The starting design was a nanobody directed against a STAS domain-containing protein from Novosphingobium, and it sat across the target's N-terminal segment and an adjacent acidic helix. All structures and binding effects described here were predicted by computation, and none was measured.

Target sequence: MTIPIGTIANLSTAPDIREAILDELKIHSSIEIDCSSVVEADLTFLQILAAARKFAQRESKSISIVPAADPAVAGLIERAGLAGPISAICENLCATGATEQ

Starting nanobody sequence: QVQLVESGGGSVQAGGSLRLSCAASGSPISKNTMAWFRQAPGKGREGVAVITGSTYYGDAVKGRFTISQDNAKNTLYLQMNSLKPEDTAMYYCAAIGQAMSLKKALEANIYDYWGQGTQVTVSS

Structure prediction before any mutation:
């Protein structure tokens, strides 16, 4: 299930974004957060992404992120350590290689 | 800058079916929250169906109407089954380029882009 964030992901849009992500995580075990159109992001959006990742880990749910096309936004999310996927399944499949390199 | 053009309206007997289409241009529908609204004469616009990732329906149409989208054609659909005279209205396609909660997405006041509408008339 893919959630298009929009162009503005800051304090003014944060409540709508948070509720959209929570609605989908209540319904699905795997979601995709589409940041491709985001051109403005702030700390509020980073906090929402961090909370969603913690919730997904706790509930054994998967999150993937479509990177922002805007390099500054993509870099902001990546430097905060929030661009990597959360996968409920990957640990089990990856365990066939033990300490995968 | 999103343009929306509805089609597929018409007259039908009660119990019949219609499929509405909304052709979009200027932005991919996959990047938008998309919805159908309807307005009967003398009434406000009523949220019918939304697609924001998942689908959500107004109580009056739940179980009878189905919203869907074809991203390759950039087209939103509304399949209307078991039509009733009270479904008679002008039907509008709406879009906003922002993530929205399912409940809030049924509120007309949040949408930035609207089509001109297509008339649906259900006779008894």
């Amino acid at each position: 299930m893919t959630i298009p964030i929009g162009t503005i992901a800051n304090l003014s849009t944060a409540p709508d974004i948070r509720e959209a992500i929570l609605d989908e995580l209540k319904i699905h075990s795997s979601i995709e957060i589409d940041c491709s159109s985001v051109v403005e992001a702030d700390l509020t959006f980073l906090q929402i992404l961090a909370a969603a990742r913690k919730f997904a880990q706790r509930e054994s749910k998967s999150i993937s992120i479509v990177p922002a096309a805007d390099p500054a936004v993509a870099g902001l999310i990546e430097r905060a350590g929030l661009a990597g996927p959360i996968s409920a399944i990957c640990e089990n499949l990856c365990a066939t290689g033990a300490t995968e390199q | 800058q999103v343009q929306l053009v509805e089609s597929g309206g018409g007259s039908v007997q009660a119990g019949g079916s219609l499929r509405l289409s909304c052709a979009a241009s200027g932005s991919p529908i996959s990047k938008n929250t998309m919805a159908w609204f309807r307005q009967a004469p003398g009434k406000g616009r009523e949220g019918v169906a939304v697609i924001t990732g998942s689908t959500y329906y107004g109580d009056a149409v739940k179980g009878r109407f189905t919203i869907s989208q074809d991203n390759a054609k950039n087209t939103l659909y509304l399949q209307m089954n078991s039509l009733k005279p009270e479904d008679t209205a002008m039907y509008y396609c709406a879009a906003i380029g922002q993530a929205m909660s399912l409940k809030k997405a049924l509120e007309a006041n949040i949408y930035d882009y609207w089509g001109q509408g297509t008339q649906v008339t259900v006779s008894s």

Residues are numbered sequentially along each chain, without an antibody numbering scheme. In the binder's CDR1 loop, Lys31 formed a salt bridge with target Asp34 and a hydrogen bond with Ser36. In CDR2, Ser54 hydrogen-bonded to target Glu24 and His28. CDR3 supplied the remainder, with Gln98 and Ala99 against the N-terminal segment and Met100, Ser101, Leu102 and Lys104 along the helix at target Asp16, Glu19 and Asp23.

The first candidate changed glycine 53 to aspartate and glycine 97 to valine. Binder Gly53 had grazed target Met1, Thr2 and Glu24, and Gly97 had grazed Gly6 and Thr7. Predicted affinity fell sharply, and no reliable pose emerged. Added bulk at either site, or an acid near Glu24, may have been responsible.

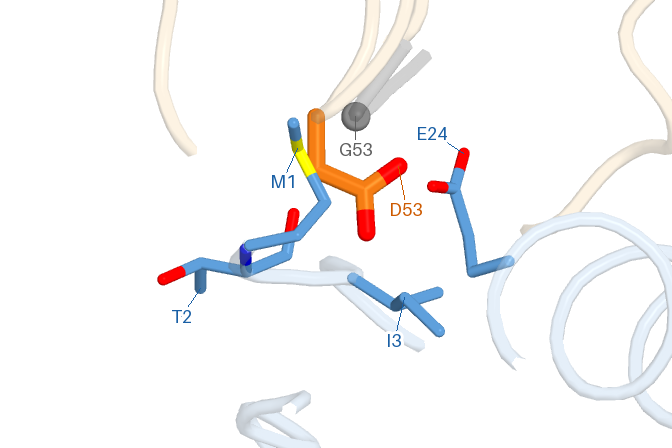
Glycine 53 to aspartate, overlaid on the earlier pose near target Met1, Thr2 and Glu24, with the old side chain gray, the new one orange and target residues blue. Throughout, dashed lines are the polar contacts of just the one model drawn; the text follows the consensus of the predictions, so the two can differ.

The next combined threonine 52 to serine with serine 54 to alanine. Binder Thr52 had lightly touched target Pro4 and its surroundings, while Ser54 bonded to Glu24 and His28. This candidate was predicted to bind far worse and could not be placed with confidence. Alanine lacks serine's hydrogen-bonding hydroxyl, a plausible cause, though the mutations were not separated.

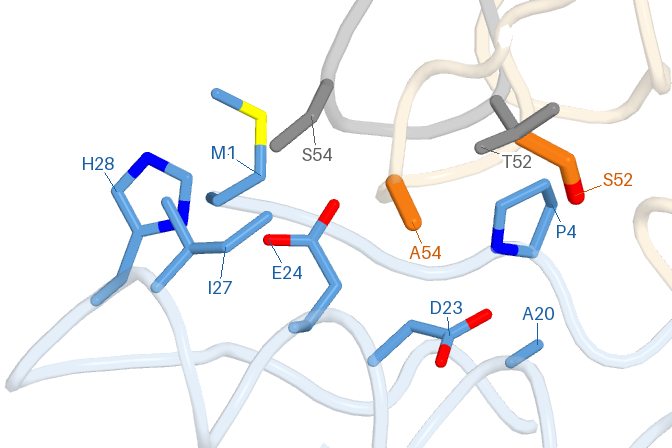
Threonine 52 to serine and serine 54 to alanine, with target Pro4, Glu24 and His28.

In CDR3, alanine 99 was changed to lysine and serine 101 to histidine. Ala99 had made backbone hydrogen bonds with target Pro4 and Ile5 and packed against Ile5 and Ile17; Ser101 had rested on Glu19. The pair came out far behind in the prediction, without a dependable pose. A long, charged side chain probably suited the isoleucines poorly.

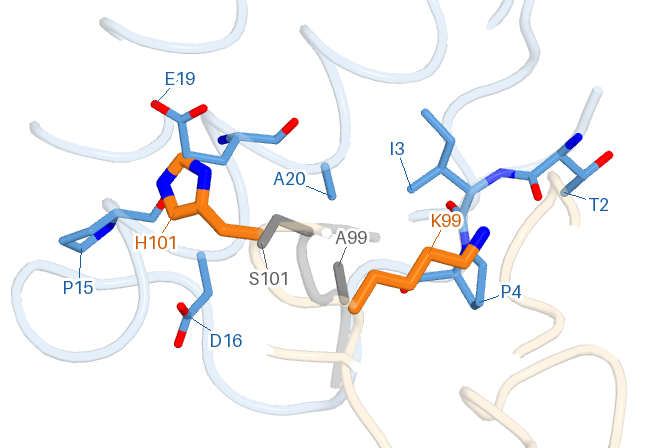
Alanine 99 to lysine and serine 101 to histidine, overlaid on the earlier pose near target Pro4, Asp16 and Glu19.

Glycine 53 to serine was then paired with glutamine 98 to serine. Binder Gly53 lay at the target's N-terminus, and Gln98 had bonded to the backbone of target Ile5 and packed on Thr13. By the model, binding became much less likely, and the pose was uncertain. Serine may have crowded position 53 or fallen short of glutamine's reach.

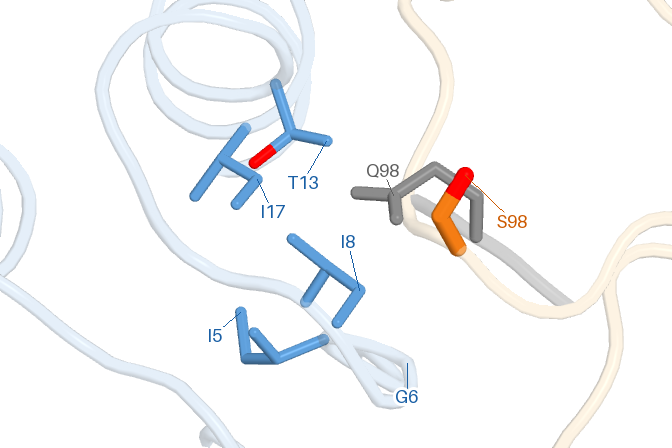
Glutamine 98 to serine, with target Ile5, Ile8 and Thr13.

Another candidate changed threonine 52 to valine and tyrosine 111 to glycine. Binder Thr52 had only brushed the target, and Tyr111 had no persistent contact. Predicted affinity rose, making this the best design so far. Val52 packed on target Pro4, although Ser54 lost its backbone bond to Glu24, and Gly111 remained out of contact. Replacing a hydroxyl with a methyl may have suited the nonpolar proline ring, but an indirect contribution from Gly111 could not be excluded.

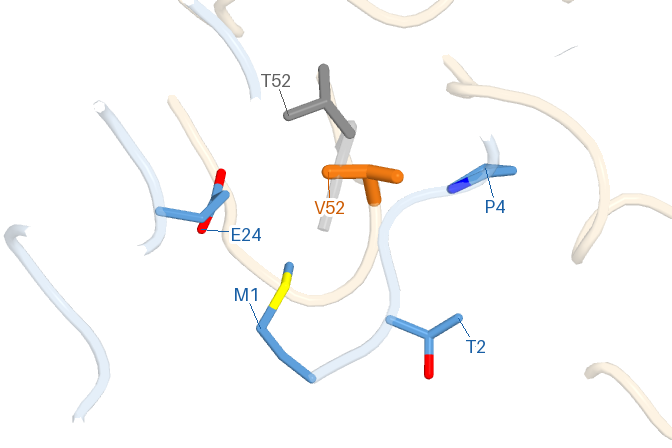
Threonine 52 to valine, with target Thr2, Pro4 and Glu24.

On this background, serine 30 was changed to leucine and glycine 97 to proline. Binder Ser30 had skirted target Pro4, and Gly97 the stretch from Ile5 to Thr7. The mutations were predicted to destabilize the complex greatly. Both new residues kept the same faint contacts, which left the result unexplained; proline may have restricted the CDR3 backbone.

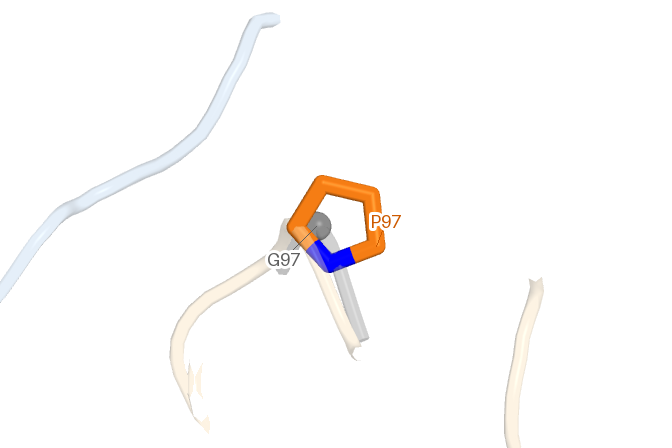
Glycine 97 to proline, with no target residue near enough to be drawn.

Valine 52 to aspartate came together with alanine 99 to tyrosine. Binder Val52 had packed on target Pro4, and Ala99 on Ile5 and Ile17. The candidate was predicted to bind much worse, and no convincing pose was found. A charge against proline and a large ring in alanine's place were both plausible liabilities.

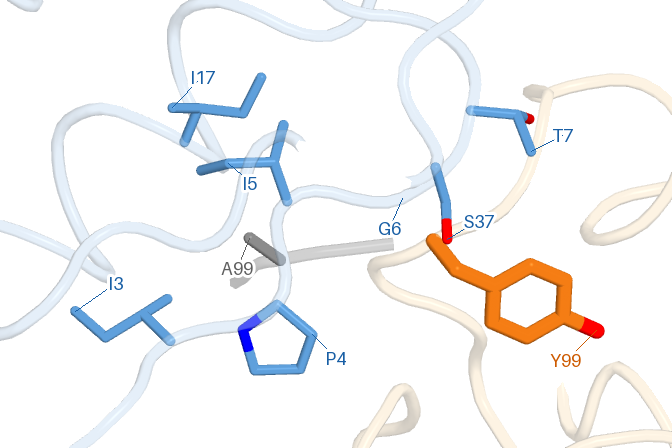
Alanine 99 to tyrosine, overlaid on the earlier pose near target Pro4, Ile5 and Ile17.

Asparagine 32 to tyrosine was tested with serine 54 to arginine. Binder Asn32 had grazed target Pro4, and Ser54 had bonded to Glu24 and His28. The pair came out behind in the prediction. Arg54 formed a salt bridge with Glu24 and packed on Ile27, while Tyr32 still only grazed Pro4. The His28 bond and the bridge from binder Lys31 to Asp34 disappeared, perhaps outweighing these gains.

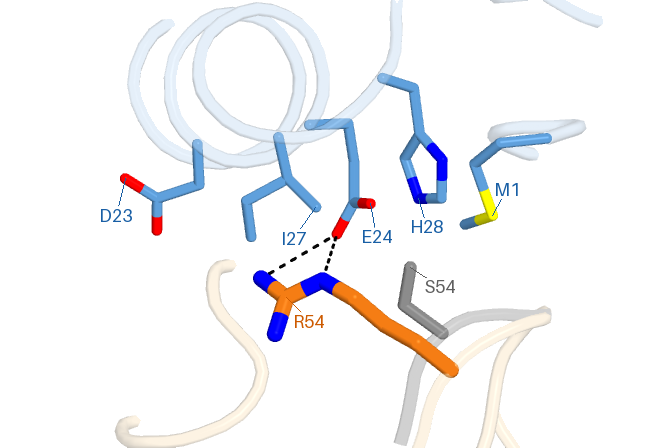
Serine 54 to arginine, with target Glu24, Ile27 and His28.

The following candidate changed leucine 102 to phenylalanine and lysine 103 to arginine. Binder Leu102 had been marginally in touch with target Glu24, and Lys103 had no lasting contact. It was predicted to bind better and became the best design so far. Phe102 brushed Asp23, and Arg103 formed salt bridges with Glu19 and Asp23. In CDR2, Tyr56 engaged Glu24 and Ile27 and Ser54 regained its backbone bond, although Val52 loosened from Pro4. Arginine's broad guanidinium group probably suited acids one helical turn apart, but neither mutation was tested alone.

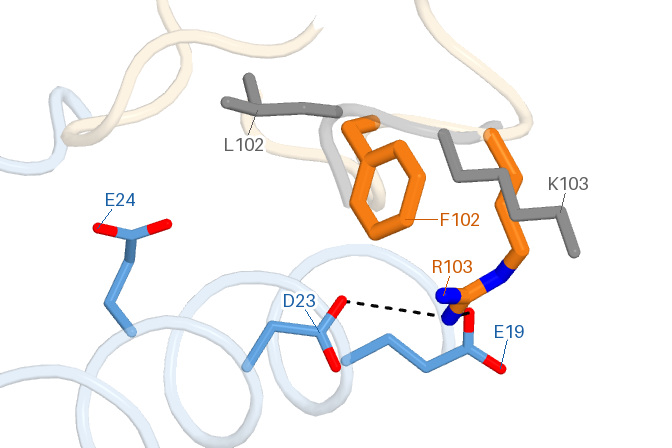
Leucine 102 to phenylalanine and lysine 103 to arginine, with target Glu19, Asp23 and Glu24.

Glutamine 98 to arginine was next combined with serine 101 to alanine. Binder Gln98 had packed on target Thr13, and Ser101 had hydrogen-bonded to Glu19. Predicted affinity fell. Arg98 kept the packing and added a salt bridge with Asp16, whereas Ala101 touched Glu19 without bonding. The lost hydroxyl may have cost more than the new charge supplied.

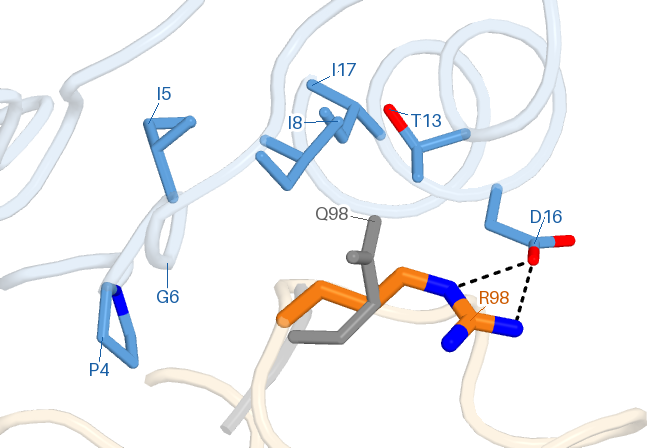
Glutamine 98 to arginine, with target Thr13, Asp16 and Ile17.

Alanine 99 was then changed to histidine, and lysine 104 to asparagine. Binder Ala99 had nestled against target Ile5 and Ile17, and Lys104 had formed a salt bridge with Asp16. The model made binding far less likely and gave no trustworthy pose. Crowding at position 99, loss of the positive charge, or both could have accounted for this.

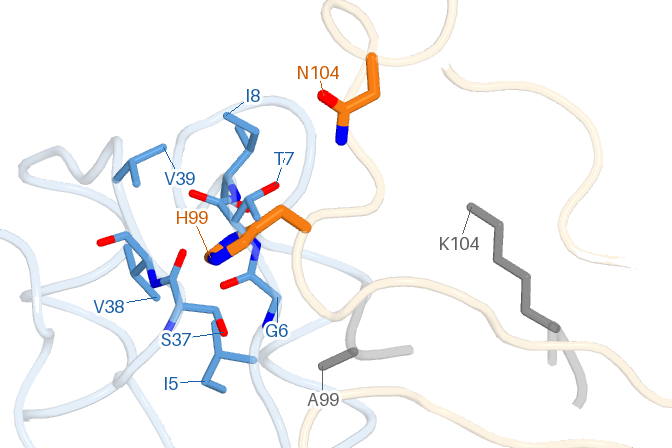
Alanine 99 to histidine and lysine 104 to asparagine, overlaid on the earlier pose near target Ile5, Gly6 and Ser37.

Two reversions followed, valine 52 to threonine and phenylalanine 102 to leucine. Binder Val52 had lightly touched target Pro4 and nearby residues, and Phe102 had brushed Asp23. The candidate came out far behind in the prediction. The restored residues also made only faint contact, but Tyr56 let go of Glu24 and Ile27, and Arg103 of Asp23, even as Gln98 gained bonds to the target backbone. Val52, Phe102 or both therefore seemed to help position their neighbors.

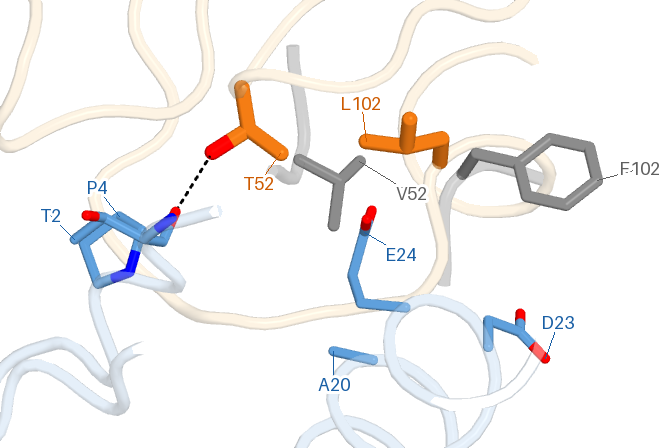
Valine 52 to threonine and phenylalanine 102 to leucine, with target Pro4, Asp23 and Glu24.

A single mutation, glutamine 98 to tryptophan, replaced a binder residue that packed on target Thr13. Predicted affinity was essentially unchanged, and Gln98 was retained. Trp98 packed on Thr13 and Asp16 and hydrogen-bonded to the latter, while Ala99 exchanged its packing on Ile17 for a backbone bond. The site apparently had room for a large ring without rewarding it.

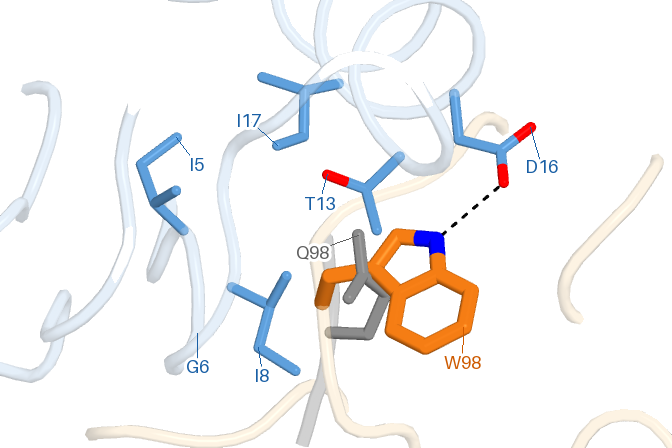
Glutamine 98 to tryptophan, with target Thr13, Asp16 and Ile17.

Tyrosine 56 to phenylalanine removed the hydroxyl from a binder residue that bonded to target Glu24 and packed on Ile27. This was predicted to destabilize the complex. Phe56 held no stable contact, and Arg103 lost its bridges to Glu19 and Asp23, despite new backbone bonds elsewhere. The hydroxyl probably anchored the ring and helped seat the binder on the helix.

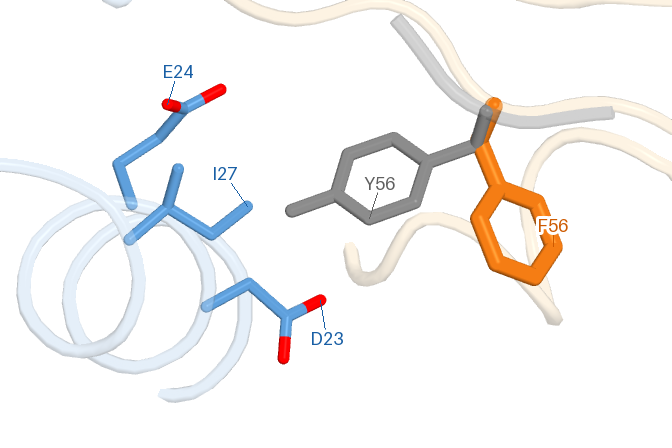
Tyrosine 56 to phenylalanine, with target Asp23, Glu24 and Ile27.

Glycine 53 to alanine was combined with serine 54 to lysine. Binder Gly53 had grazed target Met1, Thr2 and Glu24, beside the bonds from Ser54 to Glu24 and His28. Predicted affinity dropped steeply, and the pose was unresolved. The loop may have needed glycine's small size or backbone freedom, as well as serine's short hydrogen bonds.

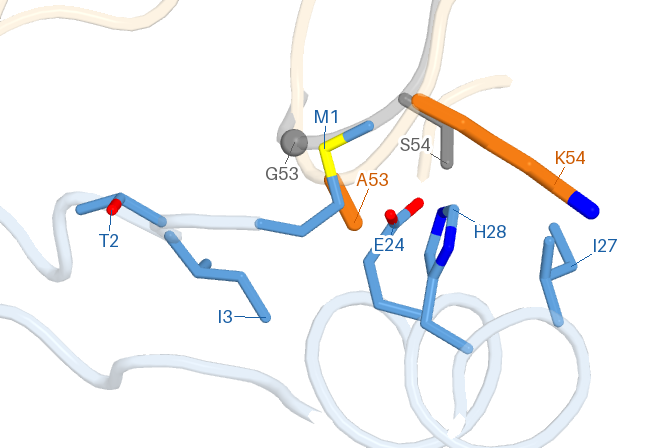
Glycine 53 to alanine and serine 54 to lysine, overlaid on the earlier pose near target Met1, Glu24 and His28.

In CDR1, serine 30 was changed to tyrosine and asparagine 32 to proline. Both original residues had skimmed target Pro4, and Ser30 also Asp34. The candidate was predicted to bind far worse. Tyr30 packed on Pro4, and Pro32 on Pro4, Ile5 and Gly6, but the intervening Lys31 lost Asp34 and Ser36. The added packing seemed to displace a more valuable polar anchor.

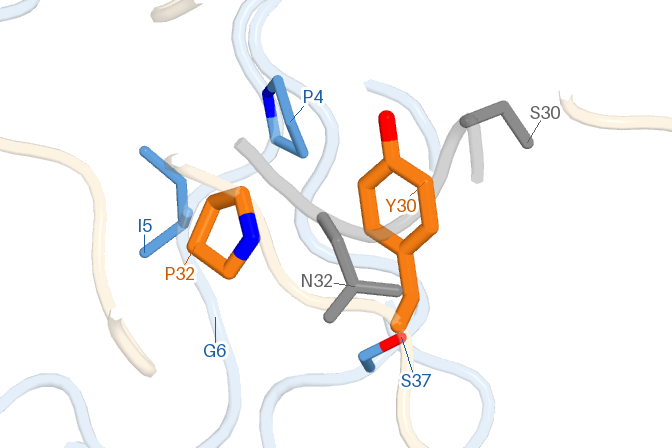
Serine 30 to tyrosine and asparagine 32 to proline, with target Pro4, Ile5 and Gly6.

Glycine 53 to lysine accompanied serine 54 to arginine, replacing the binder residues beside target Met1, Glu24 and His28. By the model, this candidate was much less likely to bind, and its placement was unreliable. Since Arg54 had earlier allowed a pose, albeit on another background, suspicion fell mainly on the loss of Gly53.

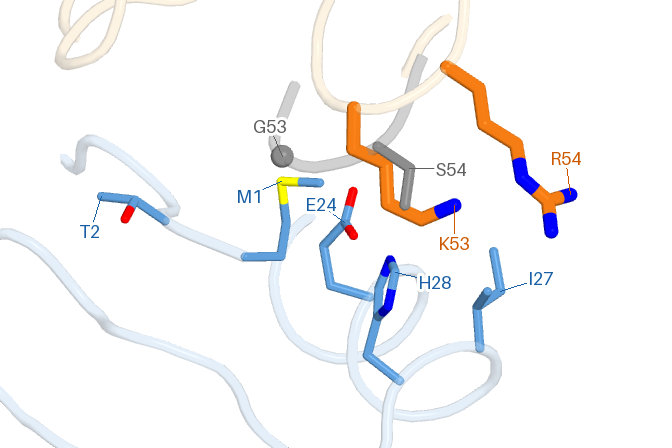
Glycine 53 to lysine and serine 54 to arginine, with target Met1, Glu24 and His28.

Lysine 31 to asparagine was paired with tyrosine 56 to histidine. Binder Lys31 had held target Asp34 and Ser36, and Tyr56 had held Glu24 and Ile27. The pair was predicted to bind worse. Asn31 bonded to Ser37 instead, and His56 merely brushed the former partners of Tyr56. Both replacements probably lacked reach, and asparagine could not form a salt bridge.

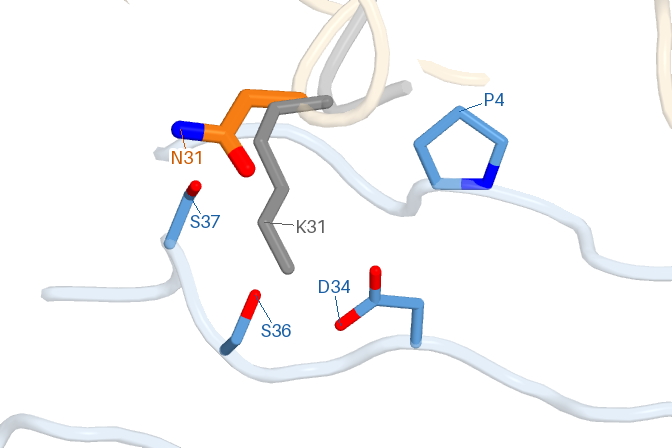
Lysine 31 to asparagine, with target Asp34, Ser36 and Ser37.

Threonine 33 to isoleucine altered a binder residue in faint contact with target Pro4. The candidate came out ahead in the prediction and was carried forward. Ile33 still only grazed Pro4, but Gln98 left Thr13 and bonded to the backbone of Thr7 and Ile8. The benefit was probably indirect, perhaps arising from nonpolar packing that repositioned CDR3.

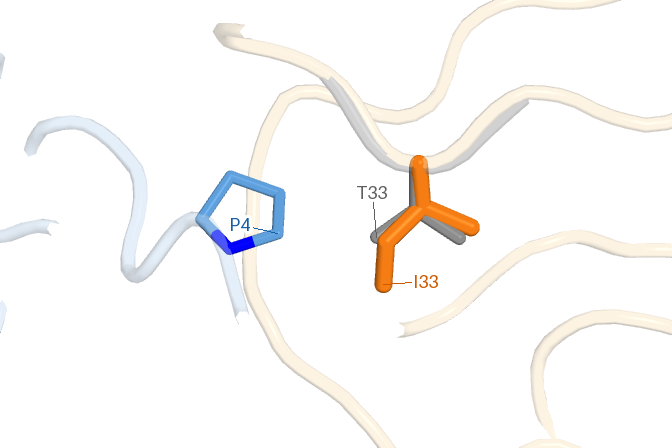
Threonine 33 to isoleucine, with target Pro4.

This candidate was the best overall and was predicted to bind far better than the starting design, with a confidently modelled interface. It carried threonine 33 to isoleucine, threonine 52 to valine, leucine 102 to phenylalanine, lysine 103 to arginine and tyrosine 111 to glycine.

Final nanobody sequence: QVQLVESGGGSVQAGGSLRLSCAASGSPISKNIMAWFRQAPGKGREGVAVIVGSTYYGDAVKGRFTISQDNAKNTLYLQMNSLKPEDTAMYYCAAIGQAMSFRKALEANIGDYWGQGTQVTVSS

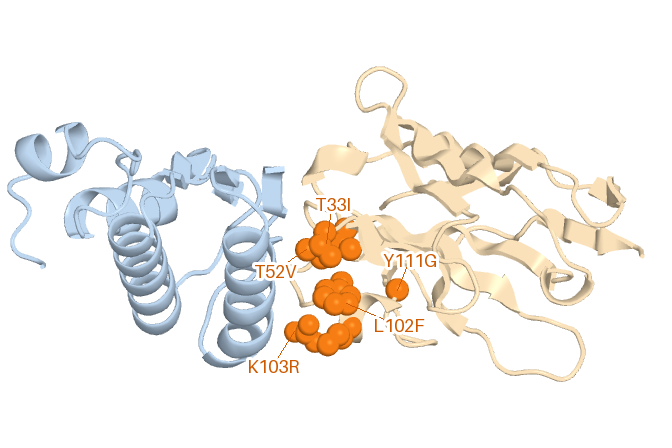
The final complex, with the target pale blue, the binder pale orange and the side chains that differ from the start as orange spheres.

Taken together, the predictions favored a binder that met the target's acids with well-placed positive charges: Lys31 at Asp34, Arg103 at Glu19 and Asp23, and Lys104 at Asp16. They also favored hydroxyl groups, with Ser54 at target Glu24 and His28, Tyr56 at Glu24 and Ser101 at Glu19, although only the Tyr56 hydroxyl was tested in isolation. Binder Ala99 fitted against Ile5 and Ile17, while position 98 accepted either glutamine or tryptophan. Nonpolar residues were preferred around these anchors, with Ile33 and Val52 near target Pro4 and Phe102 on Asp23, and the unchanged Met100 packed on Asp16.

The predictions disfavored every candidate that replaced binder Gly53, Gly97 or Ala99, though each carried a second mutation. They likewise argued against bulky or rigid residues flanking Lys31, and against new salt bridges gained at the expense of existing hydrogen bonds.